Stepwise side-chain swaps in a minibinder against a Kingella denitrificans lipoprotein

The target is a lipoprotein from Kingella denitrificans.

Target sequence: MKKIHLSAIIAALVLSACSAPNPASGVSGGRSGYTLAQQHWSDVTKIRAEARRIGAKVRDGQMTKVQAAQHLNRFRLRTSGSNIVDDSVYEIYLQAMVDSQRGTITAAQSKAMIEHALRGWQQRWPHLNNKPNNPAFTNWLLEFMGMQPLQ

Starting binder sequence: NPLSSSERKKIIKEAKKIIKDFLEDVEFLREEFMDYLEEAEESENGEISEEEIEKELENFLRRLELMTQNFINYLKSLEKQAQ

Folding the sequences together gives this model.
């Protein structure tokens, strides 16, 4: 069998916690003065924690996917406010949850809808005039999907 | 531009909380993946292929790396406040 051993997977998991990202990446003094809000990563952390809490309620049958998406919208708005990027991404996220709950799309199709919208914003972001300084909902969802943040 | 003793203590306290919260986030992510591996181990009919397990491992590692990068960016933003 020429496939990955589970014991090697477990060892890699322990060691990967020691990986350091490139600390010099993203340092640029010549940019157009764009900077993420001071509270941006704190807001991402808050949204992650709330999404985890609400996800447990969906898993336990205490909320539907749509109810959880609506709760998360109220939470993100209180936490990080509104902006064109987060509002656009949330609309697609909500539609994916509605369609998934109705059974009109599969879980894989729901994920693909969200990934497609996120890739669109990743492509537009470098060229976006007047970038929002706190796209915290979008950066949380990018992290959750294993995709690079807007920055 | 040196911080007061009170300001320094607040920043250190916040950094301690950020580190604690990060470790909790990592533990939840680890638990999710360990649950997946236990399900895959119990699958005797090959419904979960080794290729599928490898893809799920890659997804877990990518999410962990991004969460770690975002955590480091959070600490860097706090460090910048201290200057």
């Amino acid at each position: 069998m020429k496939k990955i051993h589970l014991s090697a997977i477990i060892a890699a998991l322990v060691l990967s916690a020691c990986s350091a990202p490139n600390p010099a990446s993203g340092v640029s003094g010549g940019r157009s003065g764009y900077t993420l809000a001071q509270q941006h990563w704190s807001d991402v952390t808050k949204i992650r924690a709330e999404a985890r809490r609400i996800g447990a309620k969906v898993r336990d049958g205490q909320m539907t996917k749509v109810q959880a998406a609506q709760h998360l919208n109220r939470f993100r708005l209180r936490t990080s406010g509104s902006n064109i990027v987060d509002d656009s991404v949330y609309e697609i996220y909500l539609q994916a949850m509605v369609d998934s709950q109705r059974g009109t799309i599969t879980a894989a199709q729901s994920k693909a809808m969200i990934e497609h919208a996120l890739r669109g914003w990743q492509q537009r972001w470098p060229h976006l005039n007047n970038k929002p300084n706190n796209p915290a909902f979008t950066n949380w969802l990018l992290e959750f999907m294993g995709m690079q943040p807007l920055q | 531009n040196p911080l007061s003793s009170s300001e320094r203590k607040k920043i250190i306290k916040e950094a301690k909380k950020i580190i604690k919260d990060f470790l909790e986030d990592v533990e939840f992510l680890r638990e999710e993946f360990m649950d997946y591996l236990e399900e895959a181990e119990e699958s005797e009919n090959g419904e979960i292929s080794e290729e599928e397990i490898e893809k799920e491992l890659e997804n877990f590692l990518r999410r962990l790396e991004l969460m770690t990068q975002n955590f480091i960016n959070y600490l860097k933003s706090l460090e910048k406040q201290a200057q």

All structures and binding outcomes here are computed predictions, and none comes from a laboratory measurement.

Step 1. The swap p.Asn59Leu probably leaves the binder holding the target more tightly, according to the prediction. On binder helix 2, Asn59 only grazes target Met145, whereas leucine also brushes target Lys111, Phe144 and Gly146. The binder repositions, and its Ser77 backbone gains a hydrogen bond to target Gln38. A nonpolar side chain may suit this largely hydrophobic patch, although the contacts are light. The swap is kept.

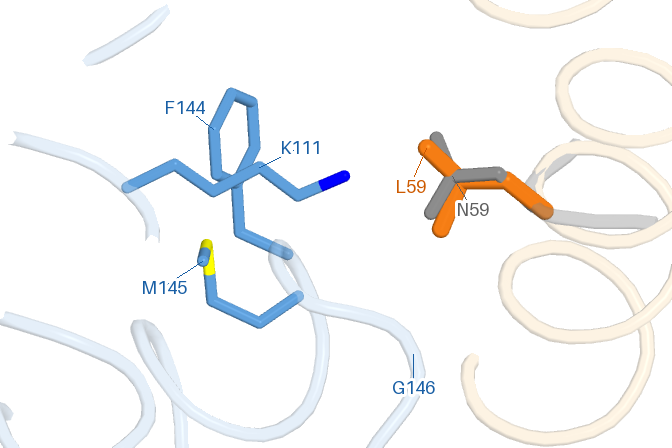
Binder swap p.Asn59Leu, with the old side chain in gray, the new in orange, and target Lys111, Phe144, Met145 and Gly146 in blue. Dashes in these pictures mark polar contacts in a single prediction; the discussion ignores those that don't recur across predictions.

Step 2. Against the best design so far, the variant with p.Ile19Glu, p.Met67Trp and p.Gln81Tyr is predicted to bind more weakly. On helix 2, Trp67 keeps methionine's contacts with target Arg48 and Glu143, adding Phe144 and a hydrogen bond to the Glu143 backbone. Binder Tyr81 adds a hydrogen bond to target Gln38, while position 19 on helix 1 stays off the interface. These gains do not explain the decline, and the swaps are dropped.

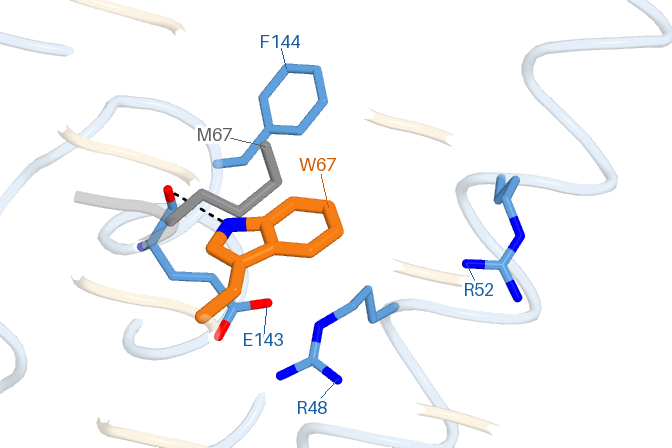
Binder swap p.Met67Trp beside target Arg48, Arg52, Glu143 and Phe144.

Step 3. When p.Leu66Asn and p.Met67Arg are applied, binding is expected to weaken greatly. Beforehand, binder Leu66 rests against target Glu143, Gly146, Met147 and Gln148, and binder Met67 against target Arg48 and Glu143. The variant cannot be placed reliably, so its contacts are unknown. Losing two neighboring hydrophobic side chains and bringing a positive charge near target Arg48 are plausible causes. Neither swap is kept.

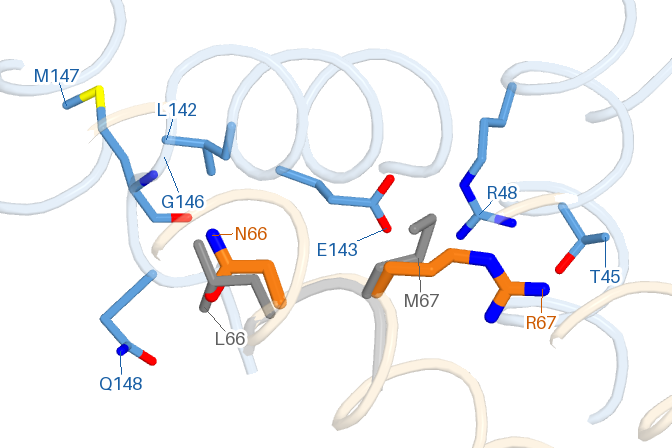
Binder swaps p.Leu66Asn and p.Met67Arg, overlaid on the earlier pose near target Arg48, Glu143 and Met147.

Step 4. For the variant with p.Ile12Ala, p.Glu32Pro and p.Tyr74Trp, the modelled interface binds far worse. On helix 2, Tyr74 lies against target Trp41, Ser42 and Thr45 and hydrogen-bonds to Ser42; tryptophan loses that bond and the Thr45 contact. On helix 1, Pro32 gives up a faint contact with target Arg59, and position 12 remains off the interface. Proline may also disrupt the helix, so the cause is uncertain. All three are discarded.

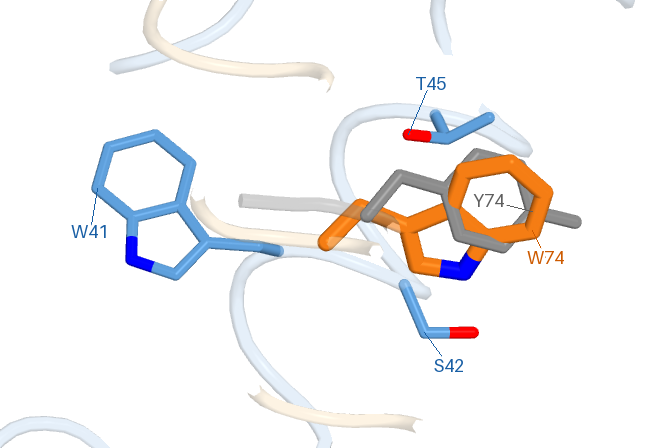
Binder swap p.Tyr74Trp with target Trp41, Ser42 and Thr45.

Step 5. Variant p.Met67Thr has much lower predicted affinity than the best design so far. Threonine hydrogen-bonds to target Glu143 but loses methionine's packing against that residue and Arg48. Binder Asn70 also trades its bond to target Glu143 for bonds to Thr45 and Arg48. This lone swap suggests that position 67 needs nonpolar reach toward the arginine's hydrocarbon stem, which a short polar side chain cannot supply. Methionine stays.

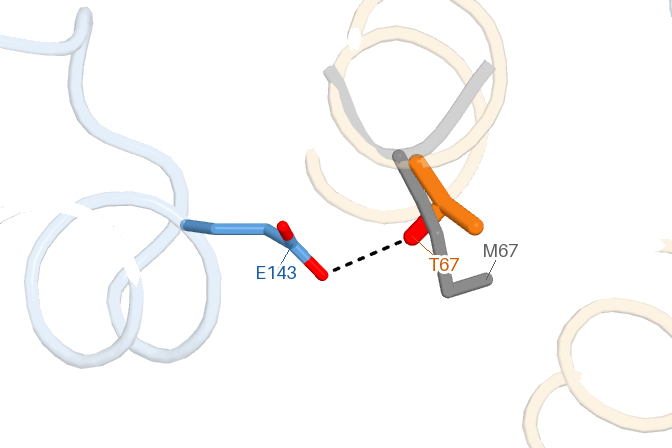
Binder swap p.Met67Thr next to target Glu143.

Step 6. Together, p.Leu66Asn, p.Met67Gln and p.Lys80Gln are predicted to leave the binder far more loosely bound. No dependable placement emerges. Binder Lys80 previously only skims target Thr35 and Gln38, so the polar replacements at 66 and 67 are the likelier cause. Glutamine is neutral, which suggests that charge repulsion is not the whole explanation for step 3. The variant is set aside.

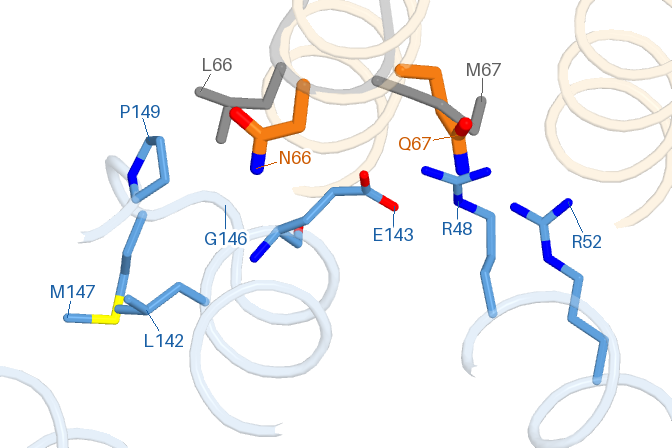
Binder swaps p.Leu66Asn and p.Met67Gln, overlaid on the earlier pose near target Arg48, Glu143 and Met147.

Step 7. The p.Gln69Glu variant and the best design so far are predicted to bind about equally. Either side chain at this helix 2 position makes only glancing contact with target Gln148, which may explain why the added charge matters little. The bond from the binder's Ser77 backbone to target Gln38 disappears without evident cost. Gln69 is retained.

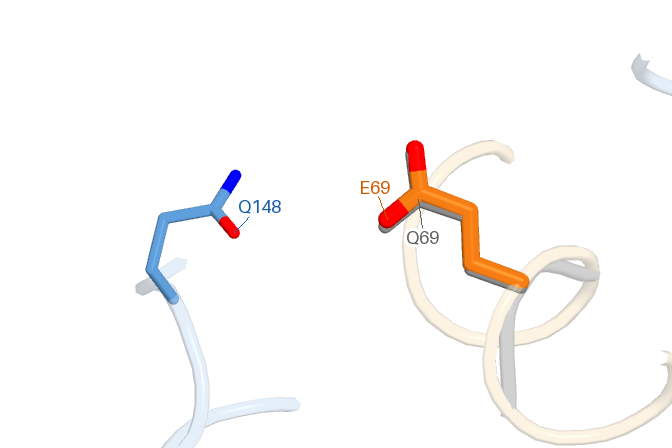
Binder swap p.Gln69Glu beside target Gln148.

Step 8. When p.Phe22Leu, p.Thr68Ile and p.Lys80Arg are applied, computed binding weakens. Binder positions 22 and 68 have no lasting target contact before or after, and position 80 moves its light touch from target Thr35 and Gln38 to Val27 and Ser28. Binder Tyr74 loses target Thr45, and binder Ser77 loses its bond to target Gln38. Altered packing within the binder may be responsible. None is carried forward.

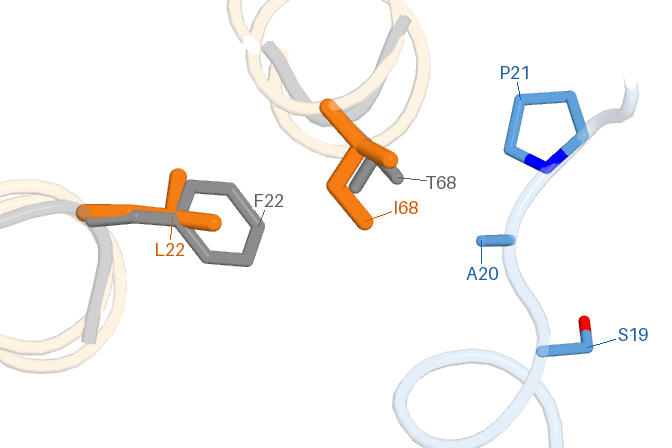
Binder swaps p.Thr68Ile and p.Phe22Leu with target Ser19, Ala20 and Pro21.

Step 9. For the variant with p.Leu23Phe and p.Tyr74Arg, predicted binding is essentially unchanged. Binder position 23 stays off the interface. Like tyrosine, Arg74 covers target Trp41, Ser42 and Thr45, but it hydrogen-bonds to Thr45 instead of Ser42. Binder Asn70 exchanges its bond to target Glu143 for bonds to Thr45 and the Trp41 backbone, while binder Leu66 leaves target Met147 and Gln148. Gains and losses may cancel, and the pair is not adopted.

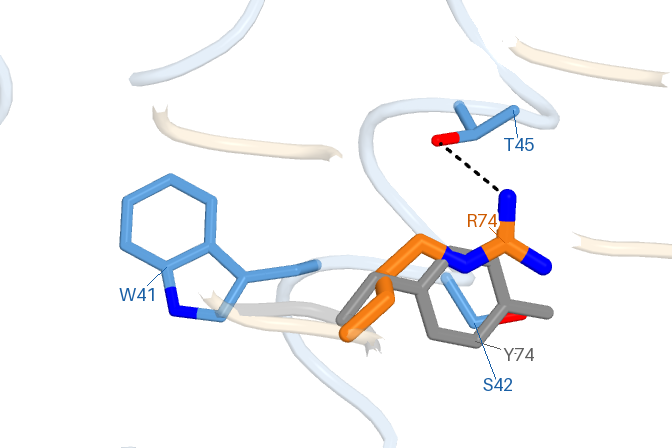
Binder swap p.Tyr74Arg with target Trp41, Ser42 and Thr45.

Step 10. The variant combining p.Phe28Gln, p.Arg63Leu and p.Gln69Leu has far lower computed affinity than the best design so far. Its position on the target is uncertain. It removes binder Phe28, which leans on target Arg52, and binder Arg63, which lies against target Phe144 and hydrogen-bonds to its backbone, as a leucine side chain cannot. Either loss could matter more than that of the binder's peripheral Gln69. All three are dropped.

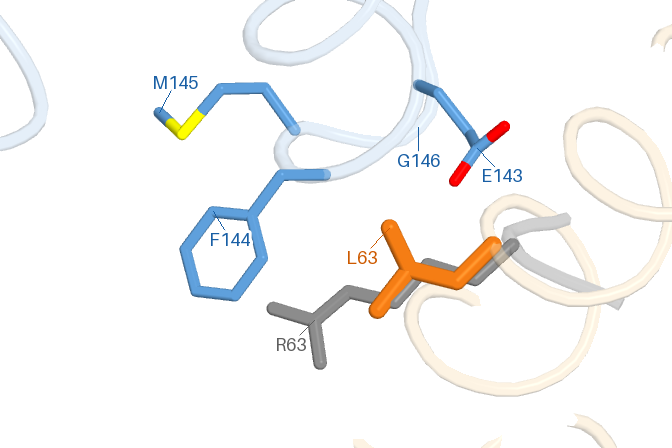
Binder swap p.Arg63Leu, overlaid on the earlier pose with target Glu143, Phe144, Met145 and Gly146.

Step 11. Together, p.Arg8His, p.Met67Leu and p.Tyr74Arg are expected to leave the binder more tightly bound. Binder Leu67 keeps contact with target Arg48 but not Glu143, and position 8 remains off the interface. Binder Arg74 and Asn70 again bond to target Thr45, with the same losses at positions 66 and 70 as in step 9. Binder Asp21 now meets target Thr45, and binder Ser77 bonds to the target's Gln38 backbone. Since Arg74 brings no net gain alongside Phe23 in step 9, the nonpolar, helix-favoring Leu67 may contribute, but its effect is not isolated. All three are kept.

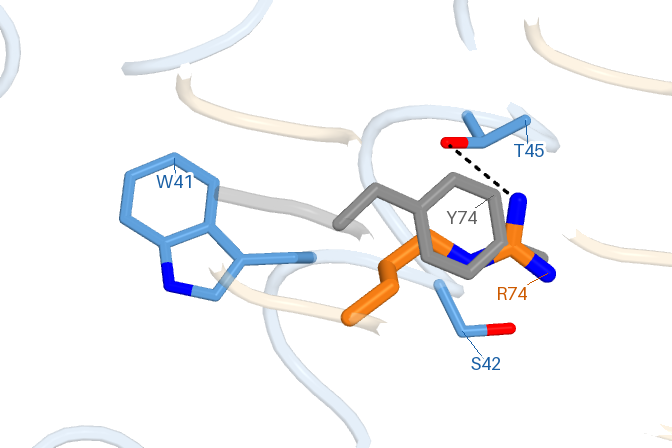
Binder swap p.Tyr74Arg beside target Trp41, Ser42 and Thr45.

Step 12. Against the best design so far, the variant with p.Phe71Tyr, p.Asn73Thr and p.Arg74Pro is predicted to bind much more weakly. Binder Tyr71 gains a hydrogen bond to target Arg48, and Thr73 preserves contact with target Trp41. Binder Pro74, however, retains only target Trp41, and both it and binder Asn70 lack the earlier bonds to target Thr45. Proline has no backbone amide hydrogen and may distort helix 2. The swaps are discarded.

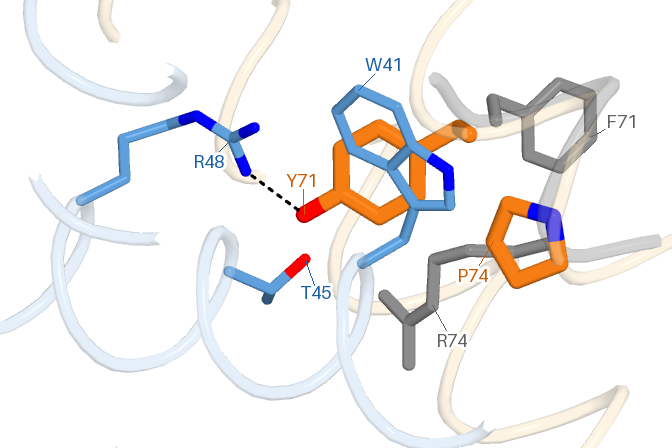
Binder swaps p.Arg74Pro and p.Phe71Tyr with target Trp41, Thr45 and Arg48.

Step 13. When p.Phe28Met is applied, modelled binding weakens sharply. On helix 1, methionine touches target Arg48 and Ala49 as well as phenylalanine's partner, Arg52. Yet the binder moves: its Asp25 loses a salt bridge to target Arg52, and its Leu66 and Leu67 part from target Glu143 and Arg48, respectively. A flat aromatic ring may suit the arginine's charged group and hold the surrounding contacts in register better than a flexible chain. Phe28 stays.

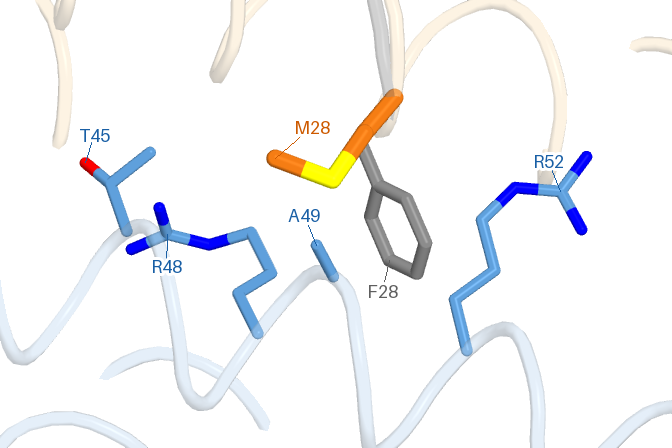
Binder swap p.Phe28Met among target Thr45, Arg48, Ala49 and Arg52.

Step 14. For the variant with p.Phe22Asn, p.Leu67Gln and p.Leu75Met, the interface is predicted to bind worse. Binder Gln67 still meets target Arg48 and adds packing and a hydrogen bond with Glu143, but binder Arg62 loses its bond to the target's Gly146 backbone. Positions 22 and 75 stay off the interface. Polarity at 67 or poorer internal packing could be responsible. None is kept.

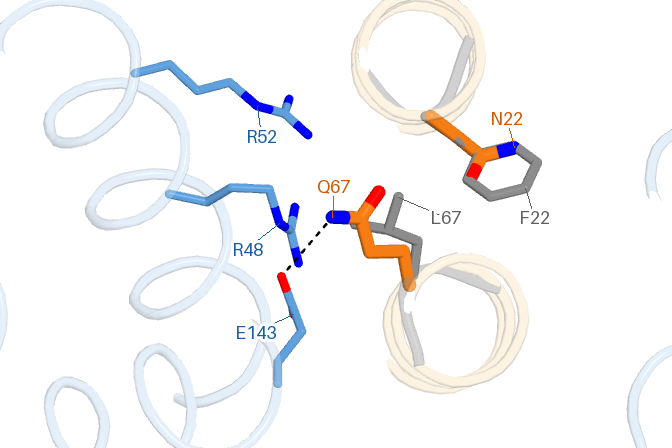
Binder swaps p.Leu67Gln and p.Phe22Asn with target Arg48, Arg52 and Glu143.

Step 15. The variant with p.Leu23Glu and p.Arg74Glu has higher predicted affinity than the best design so far. Binder Glu74 no longer packs against target Thr45 but keeps the hydrogen bond to it and the contacts with Trp41 and Ser42, suggesting that positive charge is unnecessary here. Binder Leu66 regains target Met147 and Gln148, and binder Asn70 reaches target Val44. Position 23 has no direct contact either way but may act indirectly, so neither swap earns sole credit. Both are carried forward.

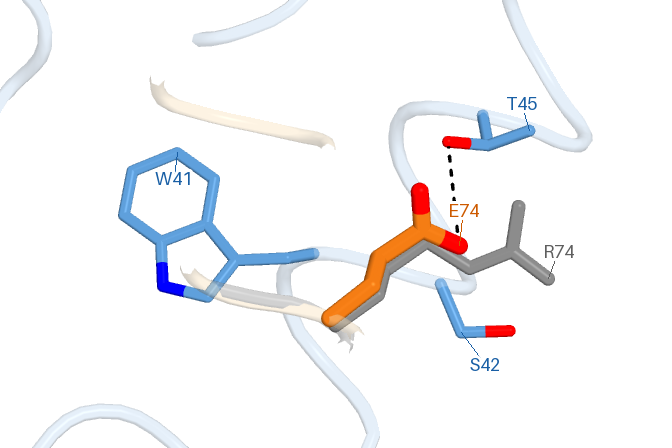
Binder swap p.Arg74Glu with target Trp41, Ser42 and Thr45.

Step 16. Together, p.Leu67Met, p.Glu74Tyr and p.Ser77Asn are predicted to leave the binder less tightly bound. Position 67 still meets target Arg48. Binder Tyr74 lies against target Thr45 but redirects its hydrogen bond to Ser42, and binder Asn77 replaces light contacts with target Gln38 and Trp41 with a bond to the Gln38 backbone. The lost Thr45 bond may matter, although the contacts offer no clear explanation. The swaps are dropped.

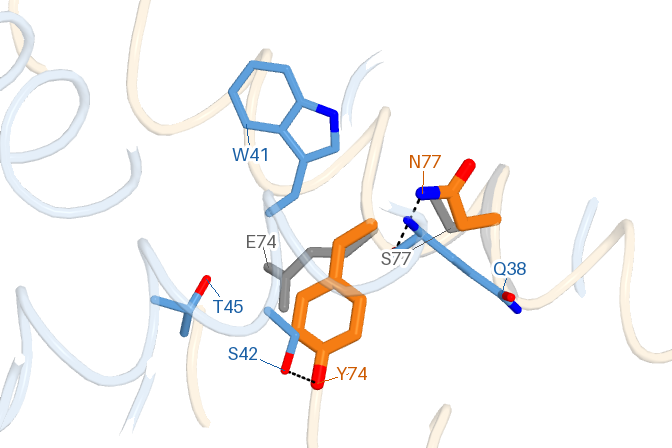
Binder swaps p.Glu74Tyr and p.Ser77Asn with target Gln38, Trp41, Ser42 and Thr45.

The best design overall comes from step 15 and differs from the start by p.Arg8His, p.Leu23Glu, p.Asn59Leu, p.Met67Leu and p.Tyr74Glu. It is predicted to bind far better than the starting binder, with a confidently modelled interface.

Final binder sequence: NPLSSSEHKKIIKEAKKIIKDFEEDVEFLREEFMDYLEEAEESENGEISEEEIEKELELFLRRLELLTQNFINELKSLEKQAQ

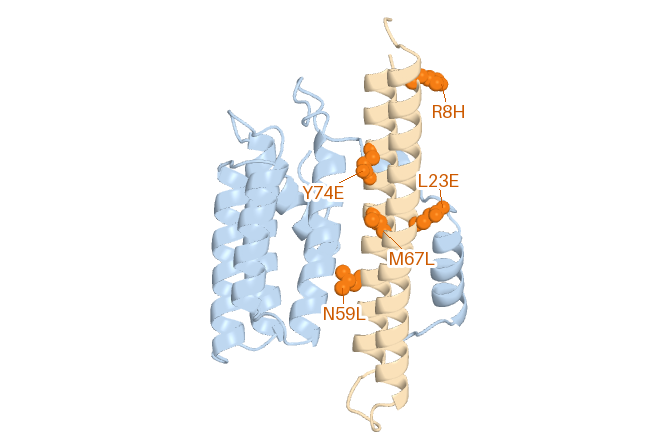
The whole final complex, with the target in pale blue, the binder in pale orange and side chains that differ from the start as orange spheres.

On binder helix 1, the predictions favor aromatic Phe28 against target Arg52, beside acidic Asp25, which pairs with target Arg48 and Arg52. On helix 2, they favor leucines: Leu59 near target Phe144 and Met145, Leu66 on target Glu143 and Gly146 to Gln148, and Leu67 against target Arg48. Position 74 appears to need a side chain that lies against target Trp41 and Ser42 while hydrogen-bonding nearby, as glutamate does with Thr45. Binder Arg63 bonds to the target's Phe144 backbone, and binder Asn70 to target Trp41 and Thr45, though neither these two nor Asp25 or Leu66 is tested alone.

The predictions most clearly disfavor methionine at binder position 28 and threonine at 67. Combined swaps also argue against polar residues at both 66 and 67, prolines within the helices, and replacing binder Phe22. Extra contacts at a swapped residue do not by themselves mean tighter predicted binding, particularly when neighboring contacts are lost.